Designing a Minibinder for a Bacterial Peptidyl-Prolyl Isomerase

How can a small helical protein cover a greasy patch while satisfying the charged and polar groups around it? That is the problem posed by this bacterial peptidyl-prolyl cis-trans isomerase, whose site sets phenylalanines and methionine among arginines, aspartates and polar loops. All structures and outcomes here are computed, and none has been checked by experiment.

Target sequence: MSKQVQFETTAGTIVIELDAERAPVTVANFLDYVKKGHYDGTIFHRVIKGFMIQGGGFEPGMKQKPTGEGIENEAKNGLRNQRYTLAMARTSDPHSASAQFFINTSDNGFLDNDRAQDGWGYAVFGKVVSGTEVVDLIERARTGRNGGHNDVPLEDVRIDRATEVV

Starting binder, 83 residues: MEERVEELLRVLGEKTKEAIDYVVEALEELEEYVSEETAEKIRDLRMLLRFARDESGEELEKRIERYMEYLERIREDIRRESR

A model of the two together, with the target as the first chain:
Amino acid sequence: MSKQVQFETTAGTIVIELDAERAPVTVANFLDYVKKGHYDGTIFHRVIKGFMIQGGGFEPGMKQKPTGEGIENEAKNGLRNQRYTLAMARTSDPHSASAQFFINTSDNGFLDNDRAQDGWGYAVFGKVVSGTEVVDLIERARTGRNGGHNDVPLEDVRIDRATEVV
Amino acid sequence: MEERVEELLRVLGEKTKEAIDYVVEALEELEEYVSEETAEKIRDLRMLLRFARDESGEELEKRIERYMEYLERIREDIRRESR
Repeated sequence: MSKQVQFETTAGTIVIELDAERAPVTVANFLDYVKKGHYDGTIFHRVIKGFMIQGGGFEPGMKQKPTGEGIENEAKNGLRNQRYTLAMARTSDPHSASAQFFINTSDNGFLDNDRAQDGWGYAVFGKVVSGTEVVDLIERARTGRNGGHNDVPLEDVRIDRATEVV
Repeated sequence: MEERVEELLRVLGEKTKEAIDYVVEALEELEEYVSEETAEKIRDLRMLLRFARDESGEELEKRIERYMEYLERIREDIRRESR
């Protein structure tokens, strides 16, 4: 059974279909964060035009939200970092993803397990099924430096509410 | 061209966010002077460096070291195309 999550954002609504069969650990983790309200009030804090939009880790003012333990990297699942797919952000430790995710705005095959320079790549776990035009609008946001971070939208793009669609 | 990449490797070896910013900009300029295949690798590397930029400390250094290896392979590709 595929599950869906809806992001109500200040730029519009995005609906994501999750692939629990191919990315069971990642999807379960993502849904846990959705259910506990973690994504509510977070922003898309890093936007790199031609590449991806990233969110789920920061609130306005670049205030980082606390997260739990990292999860295993499911990048070997056969899903590819194609435009409008979602993947987990992480540190250089391939098994460090927790809440942050990104939405690919280009075909980023160099992030896939079989092409990645670190031998792991980034685990795709879902795709946008409604609101690709909202993703594109966010991608076009004007960005600048904020506190030591590059590529930060000058005007916040906030996830007002993340909910599981039944 | 190869000499320019050698300079970028030296700068990237400083392993700082400022070095990343400089190298990303310089790599964009190089895309015009190489094969399309090599230009694609350069674009990928630019995105990987921008992605890594928000890391700090040891994590940033580890990513930079890996990407310096990638830049060295690009240098070898450029050398081969020039011969």

Every swap is in the binder, and target residues are identified as such. Each variant is built on and compared with the baseline, the best design so far.

1. Problem: What do Asp21Glu, Phe51Met, Asp54Gln and Arg73Lys do to predicted affinity? Solution: They reduce it sharply. Position 21 loses its bonds to target Arg145 and Asn150, position 54 its salt bridge to target Arg46, and position 73 its hydrogen bond to target Gln117. Met51 also packs less widely than the ring it replaces. Even conservative swaps can undo polar pairings.

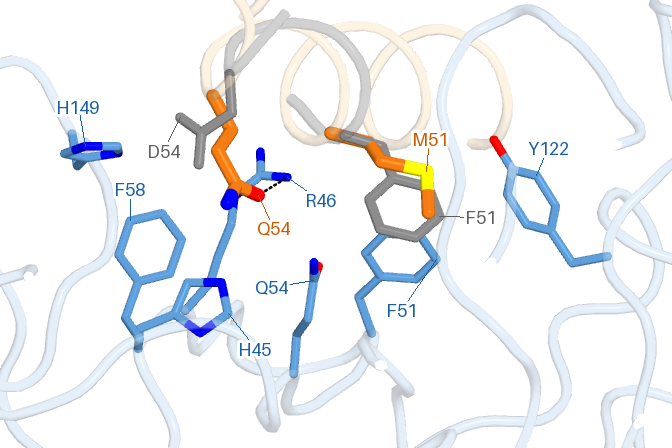
Phe51Met and Asp54Gln near target Arg46, Phe51 and Tyr122, with old side chains gray, new ones orange and target residues blue. Each close-up shows one of several predicted models, with close polar atoms joined by dashes; the discussion ignores those that don't recur across predictions.

2. Problem: Do Asp44Trp, Leu48Ile, Arg50Leu and Arg66Glu make a gain-of-affinity variant? Solution: No, predicted affinity falls steeply. The binder shifts, with bulky Trp44 leaving target Phe110 for the surface around Leu111 and Tyr122. Binder Phe51 loses its hold on target Arg46 and Phe51, and Leu50 cannot keep the salt bridge to target Asp151.

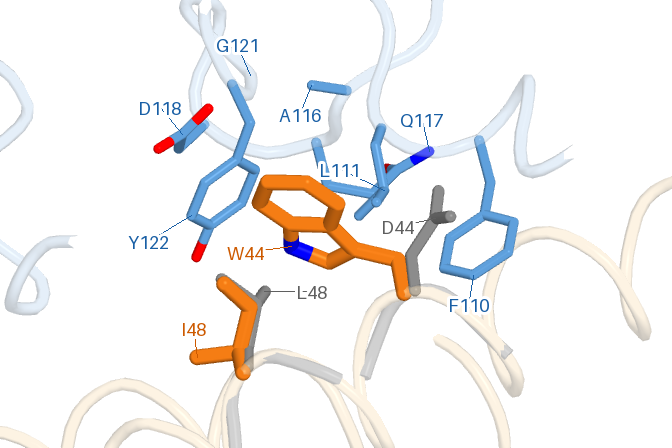
Asp44Trp and Leu48Ile near target Phe110, Leu111 and Tyr122, with the old binder laid onto the new pose.

3. Problem: Are Lys17Met and Arg66His likely to harm binding? Solution: Yes, the model suggests severely. His66 keeps target Asp118 but drops Gln117. Met17 only grazes the target, yet nearby binder Asp21 and Arg53 lose bonds to the target loop around Gly148, so the damage may be indirect.

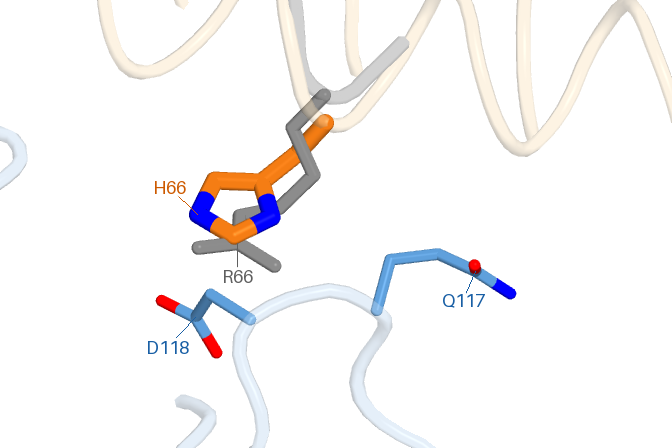
Arg66His beside target Gln117 and Asp118.

4. Problem: With Arg50Thr and Glu59Arg, is binding expected to be tighter or looser? Solution: Much looser. Thr50 still lies against target Ile48 and adds a backbone hydrogen bond to Arg46, but cannot pair with Asp151. Arg59 trades hydrogen bonds to target Ser92 for one to Thr91. Either change could be responsible.

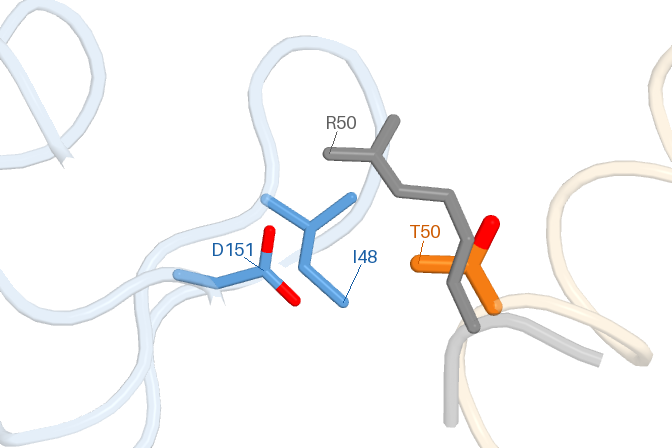
Arg50Thr beside target Ile48 and Asp151.

5. Problem: Do Leu48Met and Glu59His bring about stronger binding? Solution: No, predicted binding about matches the baseline, which stays. Met48 still covers target Phe110 and also reaches Gln117, while His59 keeps a hydrogen bond to target Ser92. Both seem to do their predecessors' jobs.

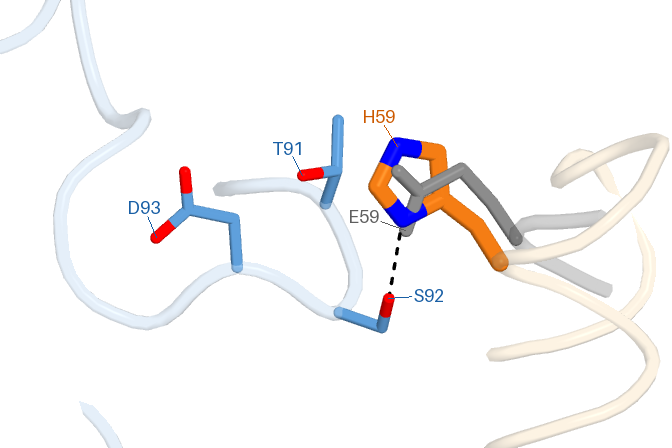
Glu59His beside target Thr91, Ser92 and Asp93.

6. Problem: Do Leu48Phe and Arg50Ile hurt binding? Solution: Yes, badly, in the prediction. Phe48 touches the same target residues that Met48 did, and Ile50 remains on target Ile48. However, the salt bridge to target Asp151 disappears, as does binder Asp21's hydrogen bond to target Asn150. Added hydrophobic surface apparently fails to compensate.

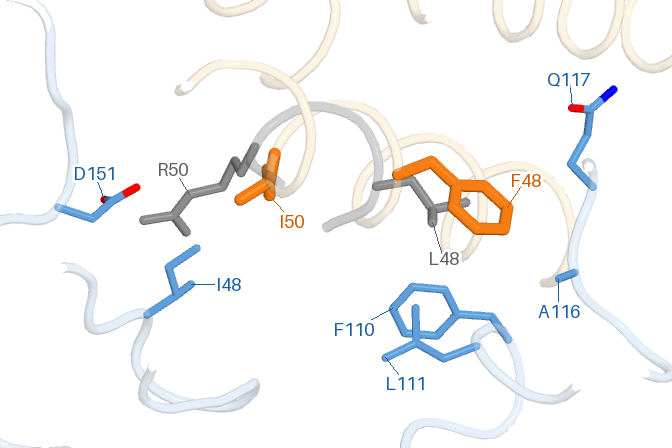
Leu48Phe and Arg50Ile near target Ile48, Phe110, Gln117 and Asp151.

7. Problem: What do Lys17Arg, Asp21Arg, Leu48Ala and Arg66Phe do to predicted affinity? Solution: They lower it greatly, and no reliable complex emerges. Contacts cannot be read, but Arg21 would plausibly repel target Arg145, and Ala48 would leave target Phe110 less covered.

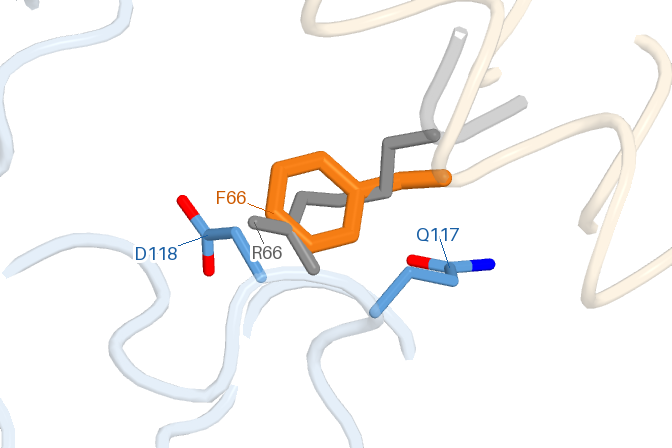
Arg66Phe beside target Gln117 and Asp118.

8. Problem: Do Phe51Met and Lys62Val together give a gain in affinity? Solution: Yes, predicted affinity improves, and both enter the baseline. Met51 keeps the backbone hydrogen bond to target Arg46 and packs against target Phe51 and Tyr122, fewer partners than before. Val62, like the lysine, only brushes target Ser92. Binder Asp54 finds the backbone of target Asn150, but the contacts do not clearly explain the gain. Variant 1 also carried Met51, so its other swaps probably caused that loss.

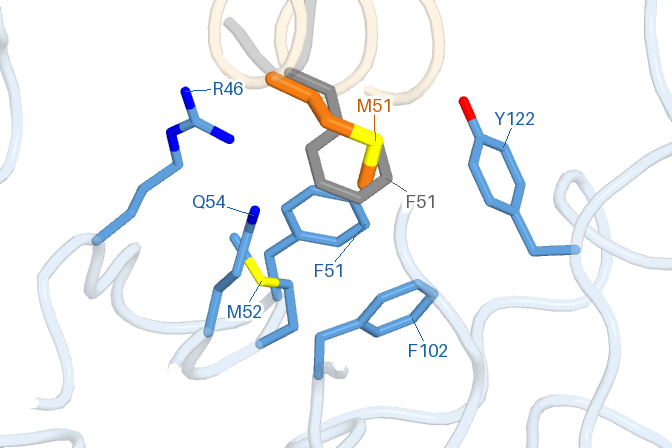
Phe51Met among target Arg46, Phe51, Met52, Phe102 and Tyr122.

9. Problem: Are Met47Trp, Arg53Trp, Tyr67Thr and Glu69Leu likely to be harmful? Solution: Yes, a large loss is predicted. Trp47 adds target Ile48 to its contacts with target Phe51 and Phe110, but Trp53 gives up the hydrogen bond to target Gly148's backbone. Positions 67 and 69 make no lasting target contact, so any effect there may act through the binder's fold.

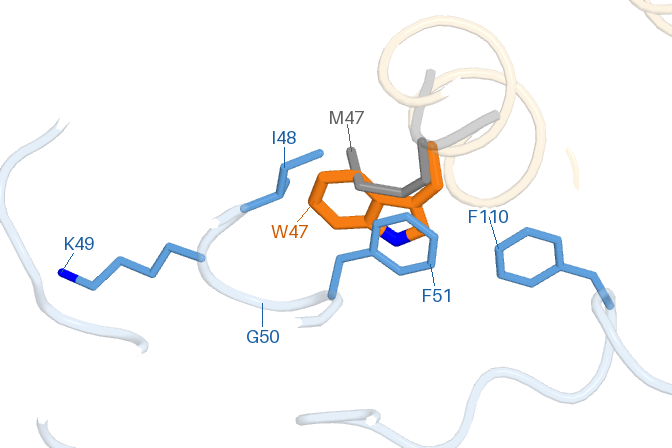
Met47Trp near target Ile48, Phe51 and Phe110.

10. Problem: Would Lys17Ser, Asp44Leu, Met51Tyr and Tyr67Ala tighten or loosen binding? Solution: The model has it far looser, with no dependable placement. Tyr51 might force a hydroxyl into a greasy pocket, and Ser17 may be too short to reach target Gly148 as the lysine does, but both explanations are conjecture.

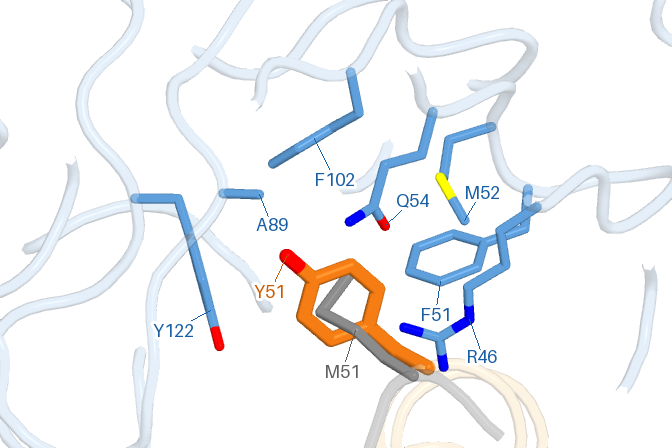
Met51Tyr among target Arg46, Phe51, Phe102 and Tyr122.

11. Problem: Do Glu59Ser and Arg63Met produce stronger binding? Solution: No, it is predicted to stay level, and neither is kept. Little Ser59 preserves the hydrogen bonds to target Ser92. Met63 exchanges hydrogen bonds to target Arg90's backbone and Tyr122 for packing on Thr91 and Ser92, perhaps an even trade.

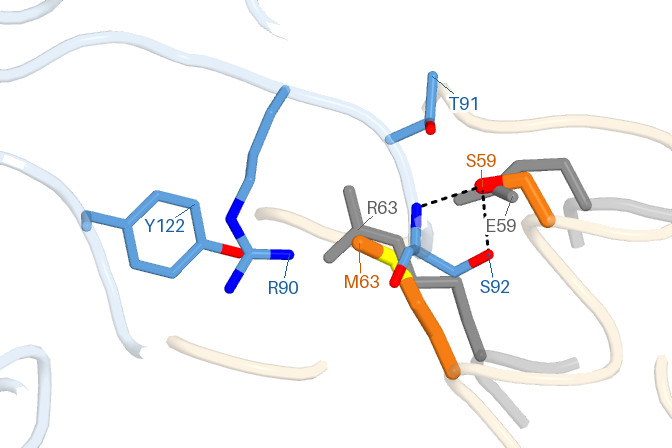
Glu59Ser and Arg63Met near target Arg90, Thr91, Ser92 and Tyr122.

12. Problem: Do Leu48Lys, Met51Ala, Glu69Asp and Arg73Asp hurt binding? Solution: Yes, the predicted loss is large, and the binder finds no convincing position. Ala51 would probably leave a cavity beside target Phe51 and Tyr122, while Lys48 would bring charge to target Phe110.

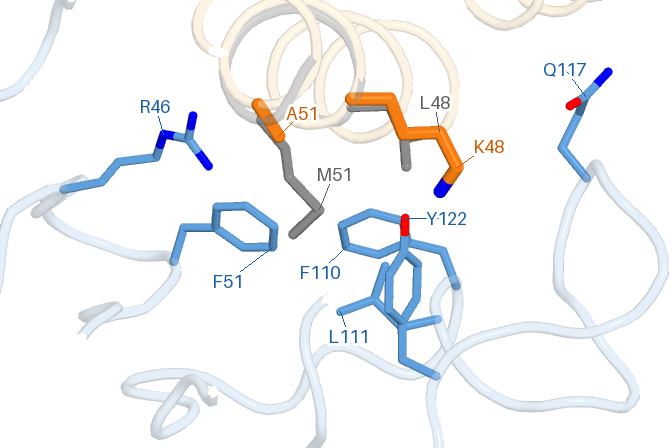
Leu48Lys and Met51Ala near target Phe51, Phe110 and Tyr122, with the variant laid onto the earlier design's pose.

13. Problem: What do Arg50Met, Glu59Ser, Val62Lys and Arg66Val do to predicted affinity? Solution: They leave it about the same, so the baseline stands. Met50 stays on target Ile48, and binder Arg53 takes over the salt bridge to target Asp151, abandoning Gly148. Val66 nestles against target Gln117 and Asp118, where the baseline arginine makes only glancing contact. Gains and losses may cancel.

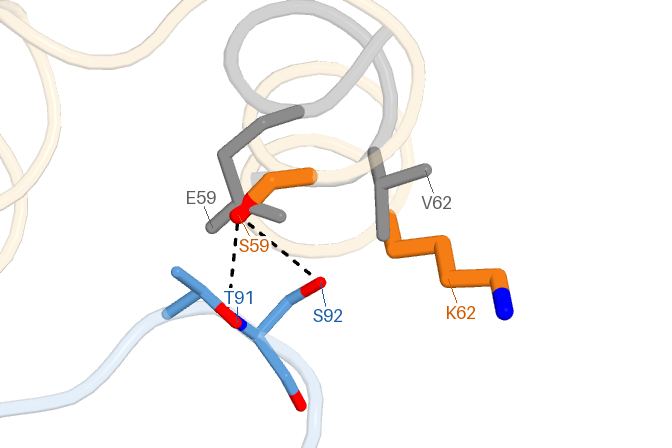
Glu59Ser and Val62Lys beside target Thr91 and Ser92.

14. Problem: Are Arg50Met and Tyr70Phe a gain-of-affinity pair? Solution: No, predicted affinity drops. Phe70 rests on target Gln117 as the tyrosine does. Binder Arg53 again turns to target Asp151, and hydrogen bonds to target Gly148 and Asn150 vanish. This time Ser59 and Val66 are absent, which hints that they offset a cost in variant 13.

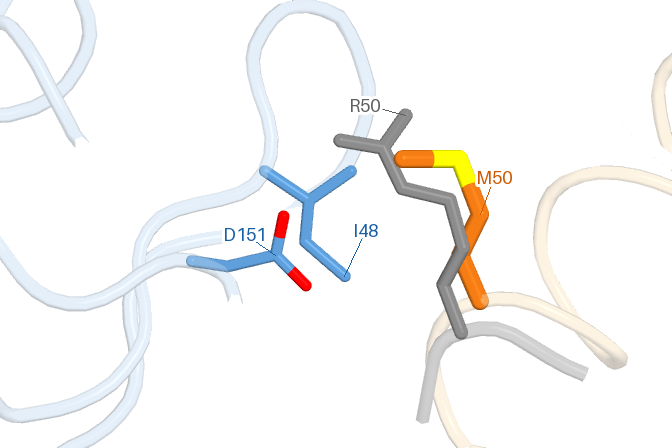
Arg50Met beside target Ile48 and Asp151.

15. Problem: Are Arg50Tyr and Arg66Asn likely to harm binding? Solution: Yes, heavily, by prediction. Tyr50 lies on target Ile48 but offers Asp151 no charge, and the same hydrogen bonds to target Gly148 and Asn150 go. Asn66 scarcely meets target Gln117, so it probably gives little back.

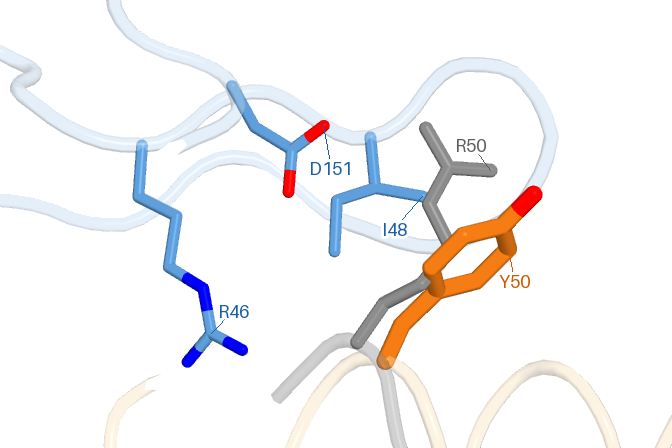
Arg50Tyr near target Arg46, Ile48 and Asp151.

16. Problem: With Met47Lys, Glu59Ser, Arg66Val and Tyr70Phe, is binding expected to be tighter or looser? Solution: Tighter, and all four join the baseline. Lys47 lies against target Phe51 and Phe110, presumably using its hydrocarbon stem as methionine does. Ser59 bonds to target Ser92, Val66 packs on target Gln117 and Asp118, and Phe70 stays on Gln117. Binder Met51 now also reaches target Met52 and Phe102. The fit seems snugger, though no single swap can be credited.

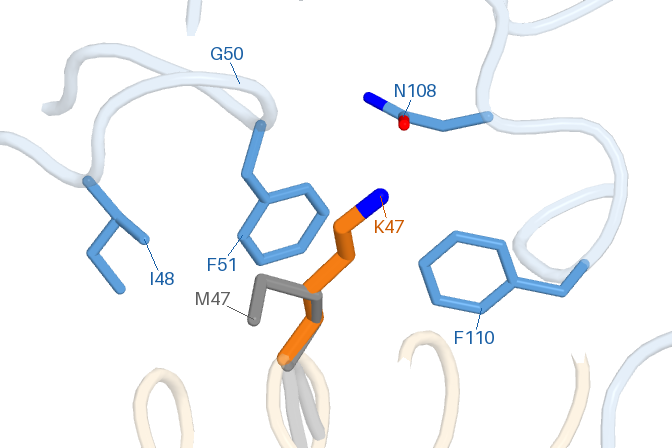
Met47Lys near target Ile48, Phe51 and Phe110.

17. Problem: Do Leu48Glu, Arg50Asp, Glu55Ile and Phe70Leu bring about stronger binding? Solution: No, predicted binding weakens drastically, leaving no trustworthy arrangement. Asp50 would likely repel target Asp151, and Glu48 would press a carboxylate against target Phe110.

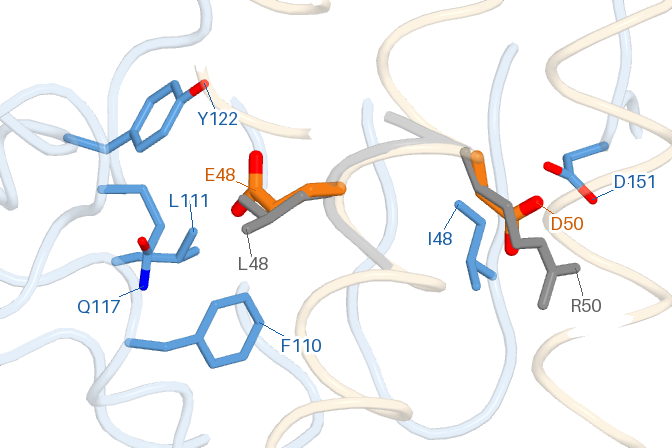
Leu48Glu and Arg50Asp near target Phe110 and Asp151, with the variant laid onto the earlier design's pose.

18. Problem: Do Arg50Met and Arg63Thr hurt binding? Solution: Yes, they are predicted to. Met50 again cedes target Asp151 to binder Arg53. Short Thr63 loses hydrogen bonds to target Arg90, Thr91 and Tyr122, seemingly without the substitute packing that Met63 supplied. Binder Met51 also withdraws from target Met52 and Phe102.

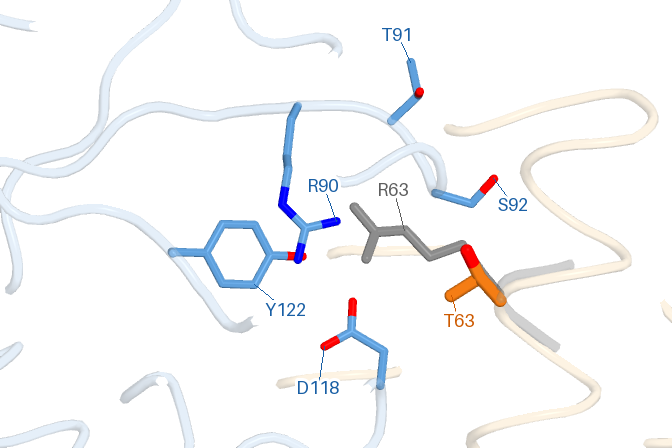
Arg63Thr near target Arg90, Thr91, Ser92 and Tyr122.

The best design is variant 16, carrying Met47Lys, Phe51Met, Glu59Ser, Lys62Val, Arg66Val and Tyr70Phe. Its interface is confidently modelled, and it is predicted to bind far better than the start.

Final binder: MEERVEELLRVLGEKTKEAIDYVVEALEELEEYVSEETAEKIRDLRKLLRMARDESGESLEVRIEVYMEFLERIREDIRRESR

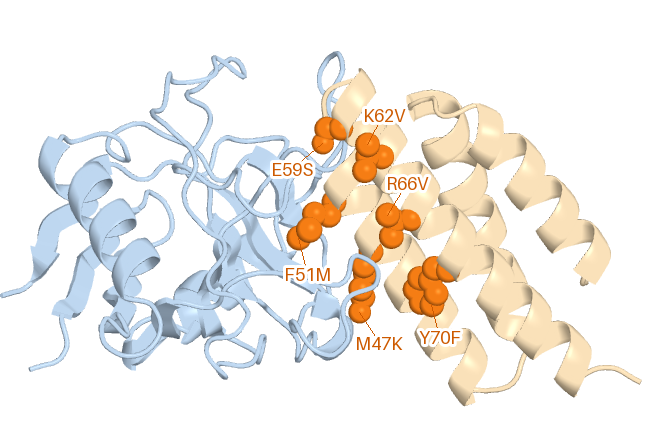
The final complex, with target pale blue, binder pale orange and side chains that differ from the start as orange spheres.

What does this target want? The predictions favor a hydrophobic center, with binder Met51 among target Phe51, Met52, Phe102 and Tyr122, leucine or methionine at 48 over target Phe110, and a long, slender side chain at 47. Around it they favor matched charges: Asp21 for target Arg145, Asp54 for target Arg46 and Arg50 for target Asp151, which leaves binder Arg53 free to bond to target Gly148. On the binder's last helix, they favor a hydrogen-bonding residue at 59 for target Ser92, a long side chain at 63, valines at 62 and 66, and an aromatic ring at 70 against target Gln117.

Because the swaps came in groups, the warnings are inferences. The predictions argue against charge at 48, alanine or tyrosine at 51, tryptophans along the interface, reversed charges at 21 or 50, and giving up Arg50, which no improved variant does.